# Minibinder variants against an Actinomycetes N-acetyltransferase

The target is an N-acetyltransferase from Actinomycetes.

Target sequence: MTEIRPVRAADAPRLTGLLAQLGYPGEPGAVAGRLLAVLSSATQQVLIATPAGDSRIDGYVGVERRPPGLEQDERVEITGLVVDSAARRSGVGRALVRAAEQWAVQQGLHTIVVRSNVVRPESHSFYEGIGYRRKSTSHTYRKKV

Starting binder sequence: ERLFDSVAKKMSPKQRAAFYFMEGEAAEEIEKNPKLAKKYEELKKNPKATLKEILRFLMEVWR

Predicted structure:
């Protein structure tokens, strides 16, 4: 049975291990620093999926309330969705996205968006299978100033 | 228990509250281990301790 709960600062070592396992290694303490930012933010949340008894972390979803702009209304964005490879196809990803949607409703918002990497075709099938519709494809351009 | 003076005065009230909560999550493990307790006190006394050093210590505590 998958349980969903808010992230705790003490989750940092387990999350660091999960991210490294999935190819995202970082310096020691980097995840704890990001959790400090999340815990002090009124517009961000990270939700954790665990088996009953909180014995391990099976995945997480990050969400952020995004302010309105000239082109878009206020909305919730899924900023990251990670599922441990051993927990894939067990409904964990679906549970995390449903929790992100519930969080959006708690924020008084009913539009939720996610940006999925186009090189991951499994992500398209997953999101479409749970009711998301592909709206656009874009490139990211970056410059340091 | 008191926040790390070296960094706490630079934080907003929300950051201090979140950081205090992080420190509280570590407190039991620090109290159980004399080596960690000693290192914790050394970091609290150090006026030049950085946030990164403190976060690395907390990671060690939670392992």
């Amino acid at each position: 049975m998958t349980e969903i709960r808010p992230v705790r600062a003490a989750d940092a070592p387990r999350l660091t291990g999960l991210l490294a396992q999935l190819g995202y290694p970082g310096e020691p303490g980097a995840v704890a620093g990001r959790l400090l930012a999340v815990l002090s933010s009124a517009t961000q949340q990270v939700l954790i999926a665990t088996p009953a008894g909180d014995s391990r972390i099976d995945g997480y979803v990050g969400v952020e309330r995004r302010p309105p702009g000239l082109e878009q209304d206020e909305r919730v964005e899924i900023t990251g969705l990670v599922v441990d490879s051993a927990a894939r196809r067990s409904g964990v990803g679906r549970a995390l996205v449903r929790a992100a949607e519930q969080w959006a409703v708690q924020q008084g918002l009913h539009t939720i968006v996610v940006r999925s990497n186009v090189v991951r075709p499994e992500s398209h099938s997953f999101y479409e299978g749970i009711g998301y519709r592909r709206k656009s494809t874009s490139h990211t351009y970056r410059k340091k100033v | 228990e008191r926040l790390f003076d070296s960094v706490a005065k630079k934080m907003s009230p929300k950051q201090r509250a979140a950081f205090y909560f992080m420190e509280g999550e570590a407190a039991e493990e620090i109290e159980k281990n004399p080596k960690l307790a000693k290192k914790y006190e050394e970091l609290k006394k150090n006026p030049k301790a950085t946030l990164k050093e403190i976060l690395r210590f907390l990671m060690e505590v939670w392992r």

All structures and effects described here are computed predictions, with no laboratory measurement behind them.

## Binder helix 1 and the target's A9–A10 patch

Design 1 makes the edit Q15->H in binder helix 1, where the glutamine only grazes target L36 and S40. The edit is predicted to weaken binding, and the starting design remains the incumbent. The variant has no reliable placement on the target, and the glutamine's faint contacts do not explain the loss.

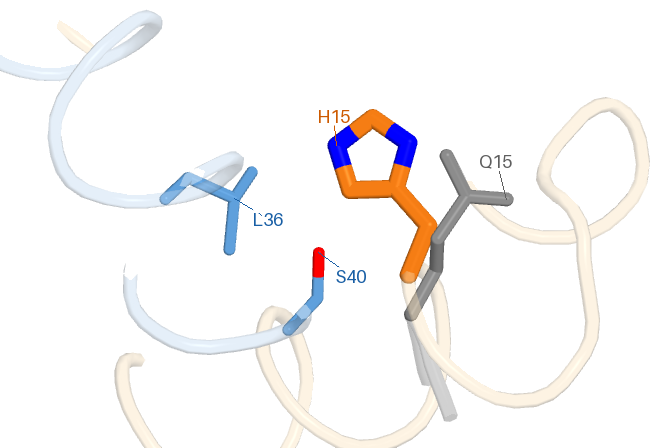
Q15->H beside target L36 and S40, with the old side chain gray, the new one orange and target residues blue. Dashes in these pictures mark polar contacts in a single prediction; a bond that most other predictions lack is treated as absent in the text.

Design 2 carries E25->W, also in helix 1. The glutamate lies against target R8 and A9 and hydrogen-bonds to the backbone of A9 and A10. The result is a predicted loss, with no dependable bound structure. A carboxylate can accept hydrogen bonds from backbone amides, a role that tryptophan probably cannot fill.

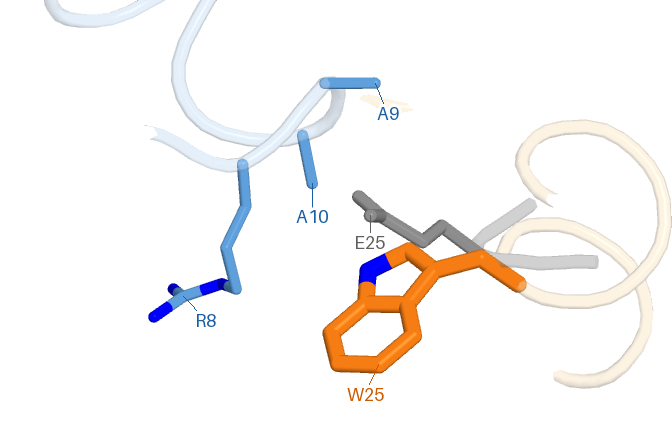
E25->W laid onto the incumbent's pose, with target R8, A9 and A10.

Design 3 combines E29->R/W62->F. Binder E29 has no lasting target contact, while W62 in helix 3 covers target A9, A10 and P13. The pair is predicted to be harmful, and the binder's position becomes uncertain. Either the charge reversal or the smaller ring could be responsible.

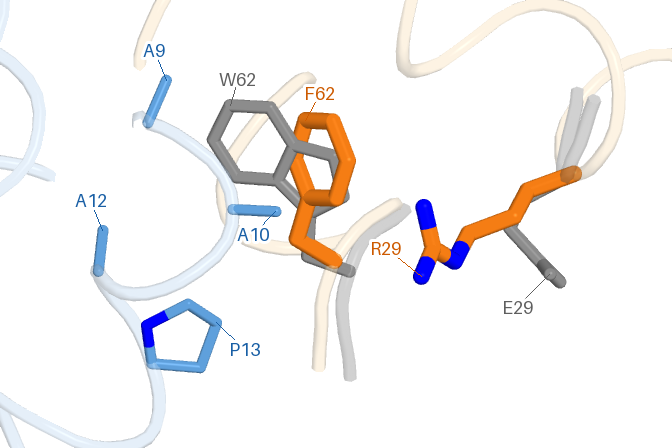
E29->R/W62->F laid onto the incumbent's pose, with target A9, A10, A12 and P13.

Design 4 tests E25->M, replacing the glutamate that bonds to the backbone of target A9 and A10. Binding is predicted to weaken, and no clear pose emerges. Methionine is flexible and closer to glutamate in size, which suggests that the missing carboxylate matters more than bulk.

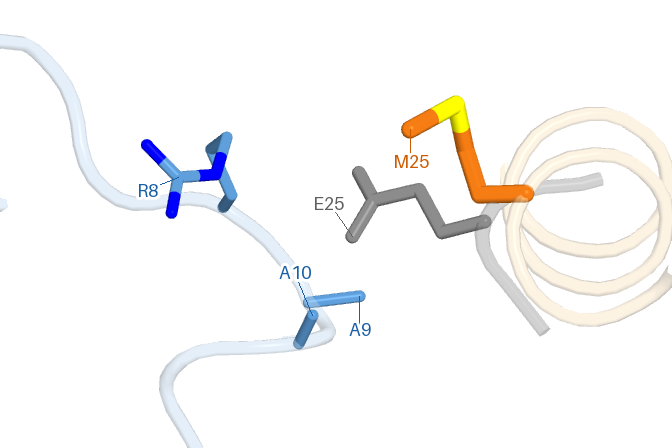
E25->M overlaid on the incumbent's pose, near target R8, A9 and A10.

## In and around the target's A32–A42 stretch

Design 5 introduces K14->R/R63->Q. Binder K14 in helix 1 brushes target S40 and A42, and the terminal R63 rests on target P13. The pair is predicted to strengthen binding, and this design becomes the incumbent. R14 sits more firmly against target S40 and A42, Q63 keeps the P13 contact, and binder F19 eases away from target L36. Arginine's broad guanidinium group may suit this end of the target helix, although neither edit is tested alone.

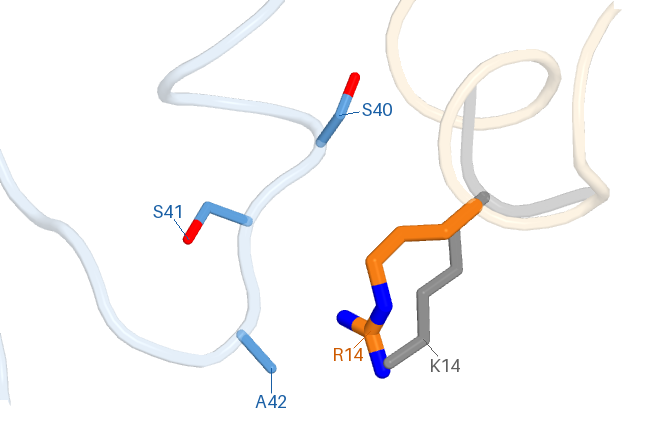
K14->R beside target S40, S41 and A42.

Design 6 applies F19->A to a helix 1 ring that now only skims target L36. It yields a predicted gain and is carried forward. A19 is just as marginal a contact, but binder L55 gains packing on target G33 and binder M59 on G29, while W62 loses target A12. Removing a bulky, little-used ring may let helix 3 settle differently against the target.

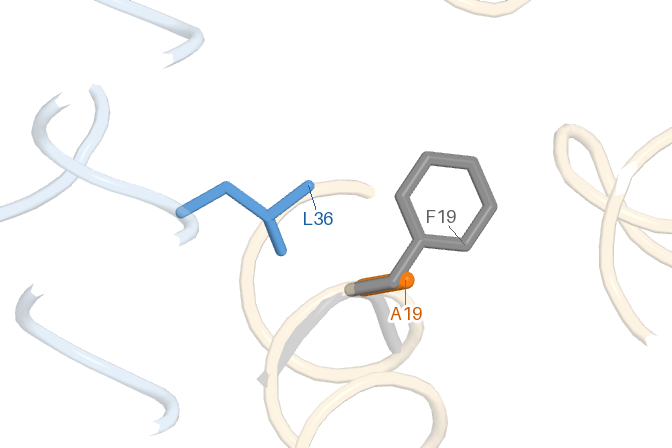
F19->A next to target L36.

Design 7 makes the edit R14->W. In the incumbent, this arginine hydrogen-bonds to the backbone of target S40 and leans on A42. A large predicted loss follows. Tryptophan lies against S40 but keeps neither the hydrogen bond nor the A42 contact, so the site appears to prefer a long, flexible hydrogen-bond donor.

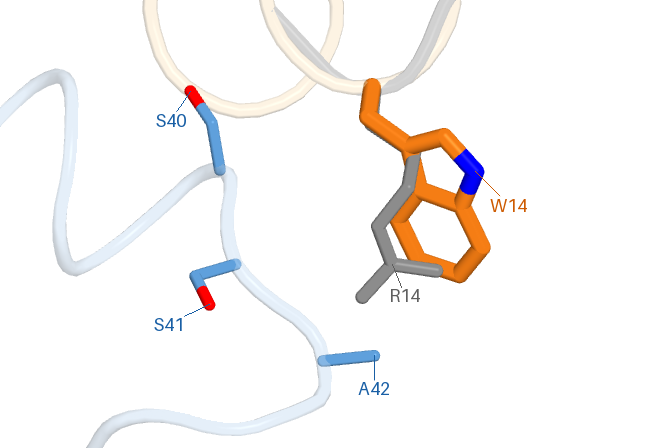
R14->W with target S40, S41 and A42.

Design 8 pairs E25->R/L55->Q. Binder E25 engages target R8, A9 and A10, and L55 in helix 3 lies over target A32 and G33. The pair is predicted to be very harmful, leaving no trustworthy pose. Both edits are plausible causes: arginine brings positive charge near target R8 and cannot accept the backbone hydrogen bonds, while glutamine puts a polar group on a nonpolar patch.

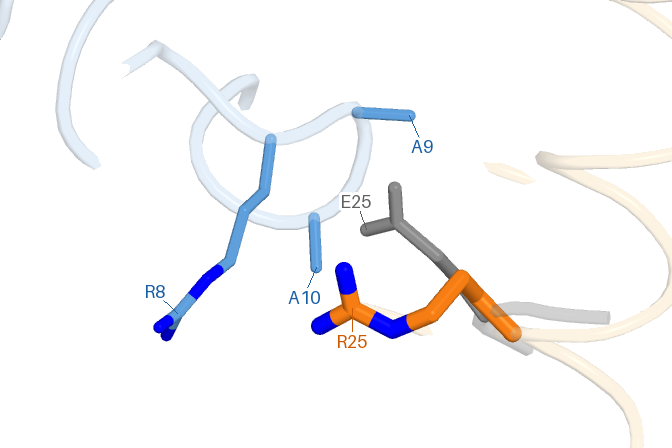
E25->R laid onto the incumbent's pose, with target R8, A9 and A10.

Design 9 changes only the leucine over target A32 and G33, through L55->D. This is predicted to weaken binding sharply, and the binder cannot be placed with confidence. Alanine and glycine offer a shallow surface with no compensating charge, so covering it with a short carboxylate is probably costly.

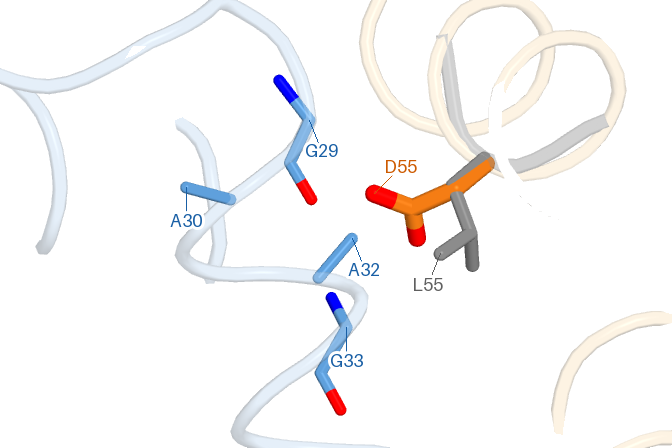
L55->D overlaid on the incumbent's pose, with target G29, A30, A32 and G33.

Design 10 carries A18->V at a helix 1 position that sits against target L39 and S40. The edit is predicted to be harmless but brings no gain, so the incumbent keeps A18. Valine also reaches target L36, but binder M22 loses target A32, and E25 loses both its R8 contact and its hydrogen bond to A9. The added packing seems to be offset farther along the helix.

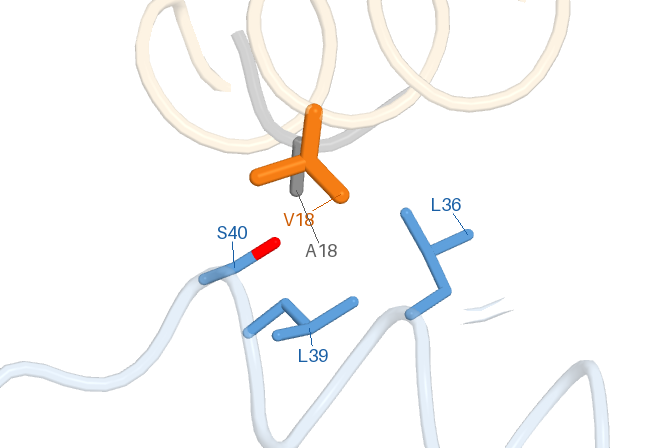
A18->V among target L36, L39 and S40.

Design 11 tests L51->F in helix 3, where the leucine lightly touches target L36. The outcome is a predicted loss. Phenylalanine makes the same faint contact, so the contacts leave this result unexplained.

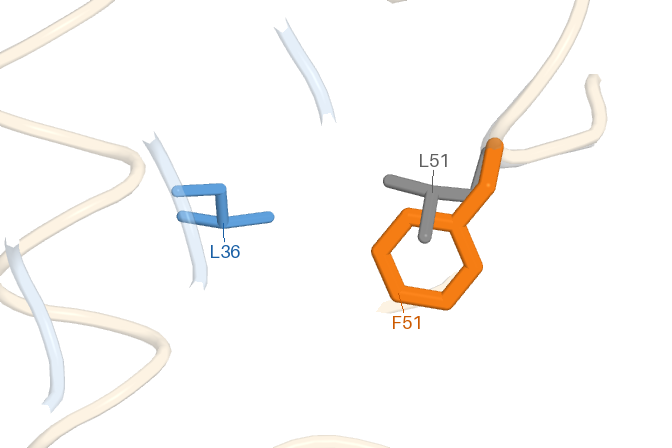
L51->F beside target L36.

## The target's V7–P13 segment

Design 12 places E25->L at the position facing target R8, A9 and A10. Binding is predicted to weaken greatly, with no well-defined complex. Leucine cannot hydrogen-bond through its side chain and likely leaves the target's backbone amides without a partner.

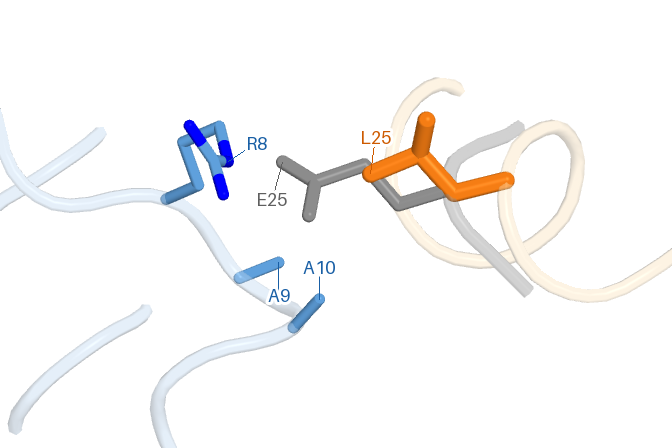
E25->L near target R8, A9 and A10.

Design 13 applies F21->R to a helix 1 ring in glancing contact with target L39. The edit is predicted to be helpful and joins R14, A19 and Q63 in the incumbent. Arginine only brushes target V7 and L39, too little to account for the gain. A polar side chain may simply suit this edge of the interface better.

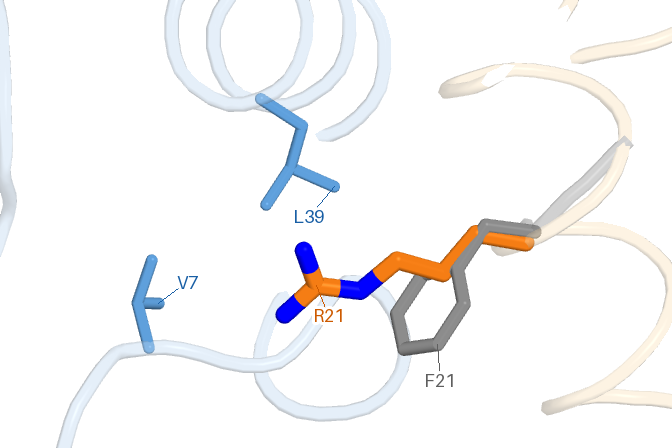
F21->R with target V7 and L39.

Design 14 combines L55->F/W62->F in helix 3. The leucine covers target A32 and G33, and the tryptophan covers target A9, A10 and P13. Predicted binding is about unchanged, and neither edit is kept. F55 extends to target G29 and L36, while F62 retains the tryptophan's partners. Both sites appear to accept another large hydrophobic residue, though a gain at one could mask a loss at the other.

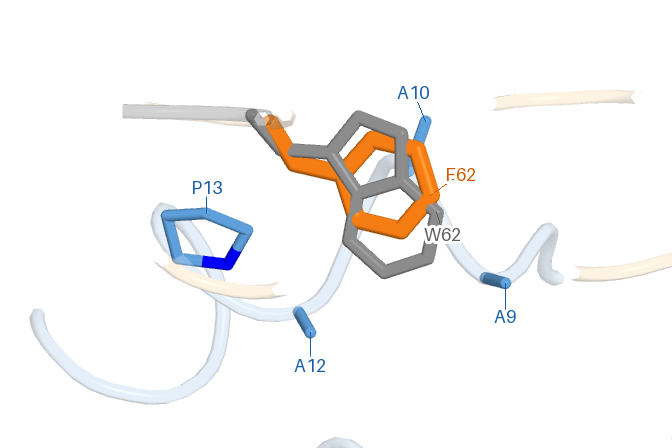
W62->F against target A9, A10, A12 and P13.

Design 15 introduces E25->F/L51->M. Binder E25 bonds to the backbone of target A9 and A10, and L51 now rests against target L36. The predicted loss is large. M51 preserves the L36 contact, whereas F25 has no stable partner on the target. This points to position 25 as the likelier cause, without clearing the methionine.

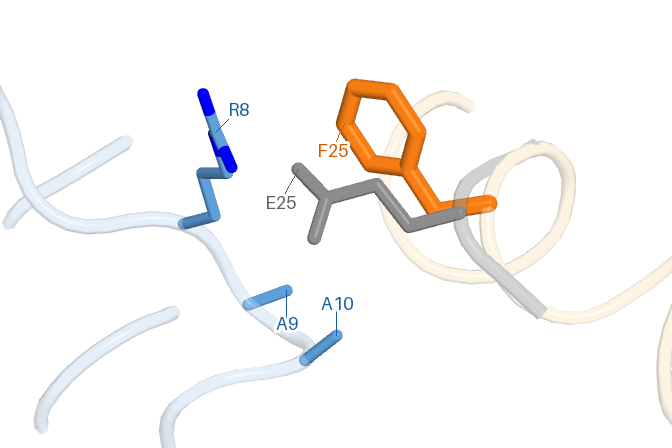
E25->F with target R8, A9 and A10.

Design 16 repeats E25->W on the current incumbent, whose glutamate still meets target R8, A9 and A10. Here the edit is predicted to be strongly harmful. Tryptophan lies against target R8, A9 and L39, but the backbone hydrogen bonds are gone. Extra packing apparently cannot replace them.

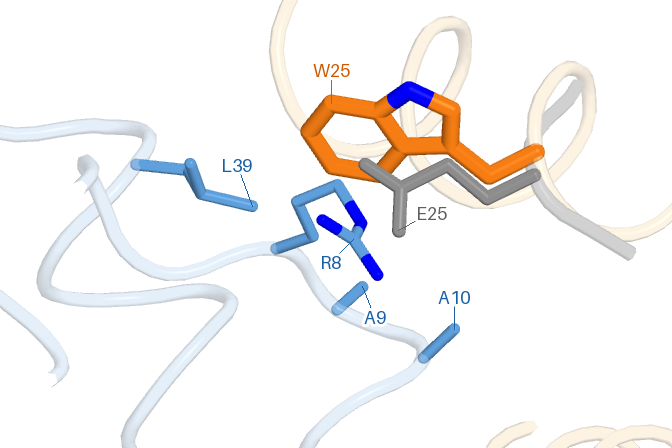
E25->W among target R8, A9, A10 and L39.

## The helix face around target L36

Design 17 pairs A18->I/Q63->M. Binder A18 contacts target L39 and S40, and Q63 contacts target P13. Together the edits are predicted to weaken binding substantially. I18 adds target L36, but M63 leaves P13, binder M22 loses target A32 and L36, and E25 loses target R8. The resemblance to A18->V suggests that a larger residue wedges helix 1 away, although the terminal edit may also contribute.

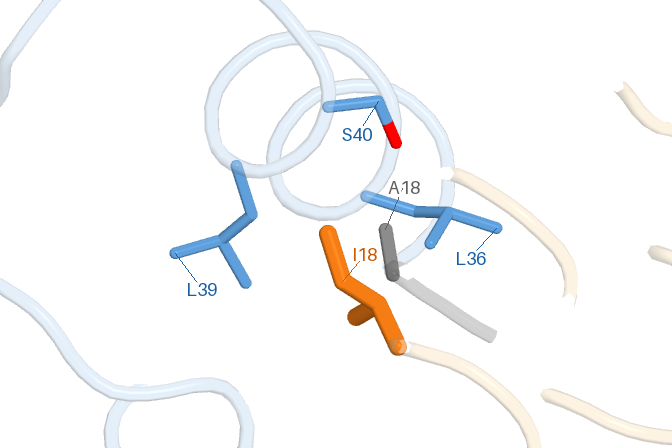
A18->I beside target L36, L39 and S40.

Design 18 makes the edit A19->V, where the alanine scarcely reaches target L36. It produces a predicted loss. Valine fits more closely against L36, yet binder M22 loses target A32, L55 loses target G33, and K52 loses its salt bridge to target E27. As with phenylalanine here, added bulk seems to disturb how both helices sit.

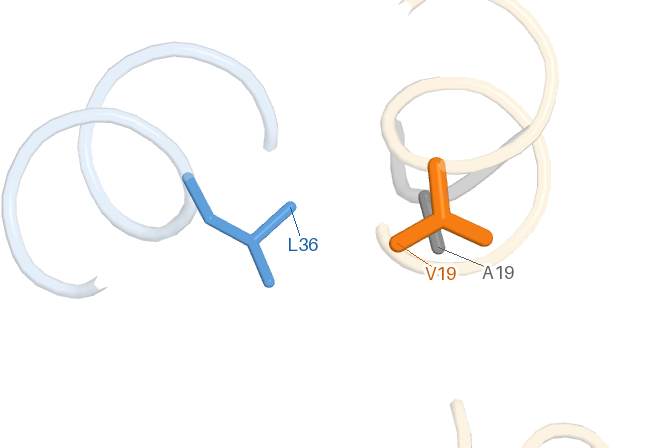
A19->V next to target L36.

Design 19 combines R14->L/L55->A. Binder R14 lies along target S40 and A42, and L55 over target A32 and G33. The pair is predicted to be very harmful, and no reliable pose results. Losing the arginine's polar tip and shortening the leucine could each matter, and their effects cannot be separated.

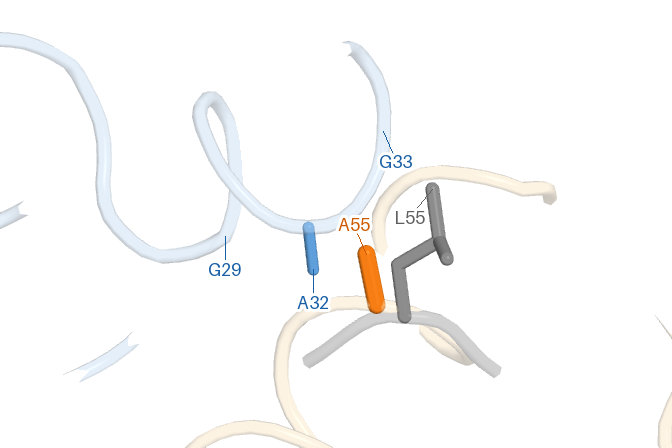
L55->A with target G29, A32 and G33.

## The whole interface

Design 13 is the best overall. It carries K14->R/F19->A/F21->R/R63->Q, has a confidently modelled interface, and shows a large predicted gain over the start.

Final binder sequence: ERLFDSVAKKMSPRQRAAAYRMEGEAAEEIEKNPKLAKKYEELKKNPKATLKEILRFLMEVWQ

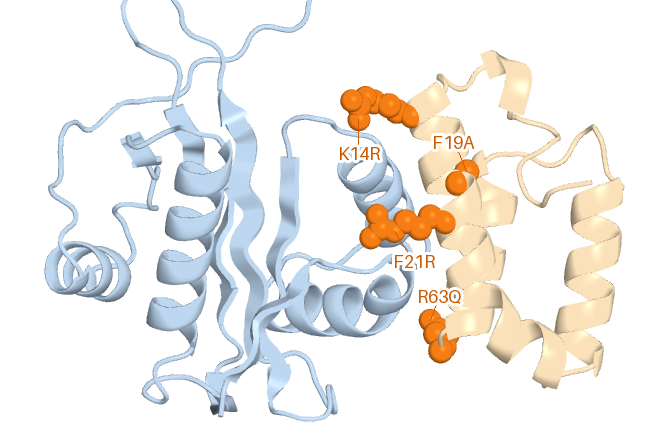
The final complex, with the target pale blue, the binder pale orange and the side chains that differ from the start as orange spheres.

The predictions favor a binder that combines a precise polar anchor with nonpolar packing over the target's small helix residues. The anchor is binder E25, hydrogen-bonded to the backbone of target A9 and A10. Every design that replaces it has weaker predicted binding. Binder position 55 is best kept large and hydrophobic over target A32 and G33, and position 62 supplies an aromatic ring over target A9, A10 and P13. Binder M22, L51 and M59 complete the nonpolar face and K52 pairs with target E27, though of these only L51 is varied.

At the binder's margins, the predictions favor arginine at 14 near target S40 and A42, arginine over phenylalanine at 21, and alanine at 19. Position 18 takes alanine or valine, and Q63 maintains contact with target P13. The changes to avoid are removing the carboxylate at 25, placing aspartate at 55, putting tryptophan at 14 or phenylalanine at 51, and adding bulk near target L36 that gains local packing at the expense of contacts elsewhere.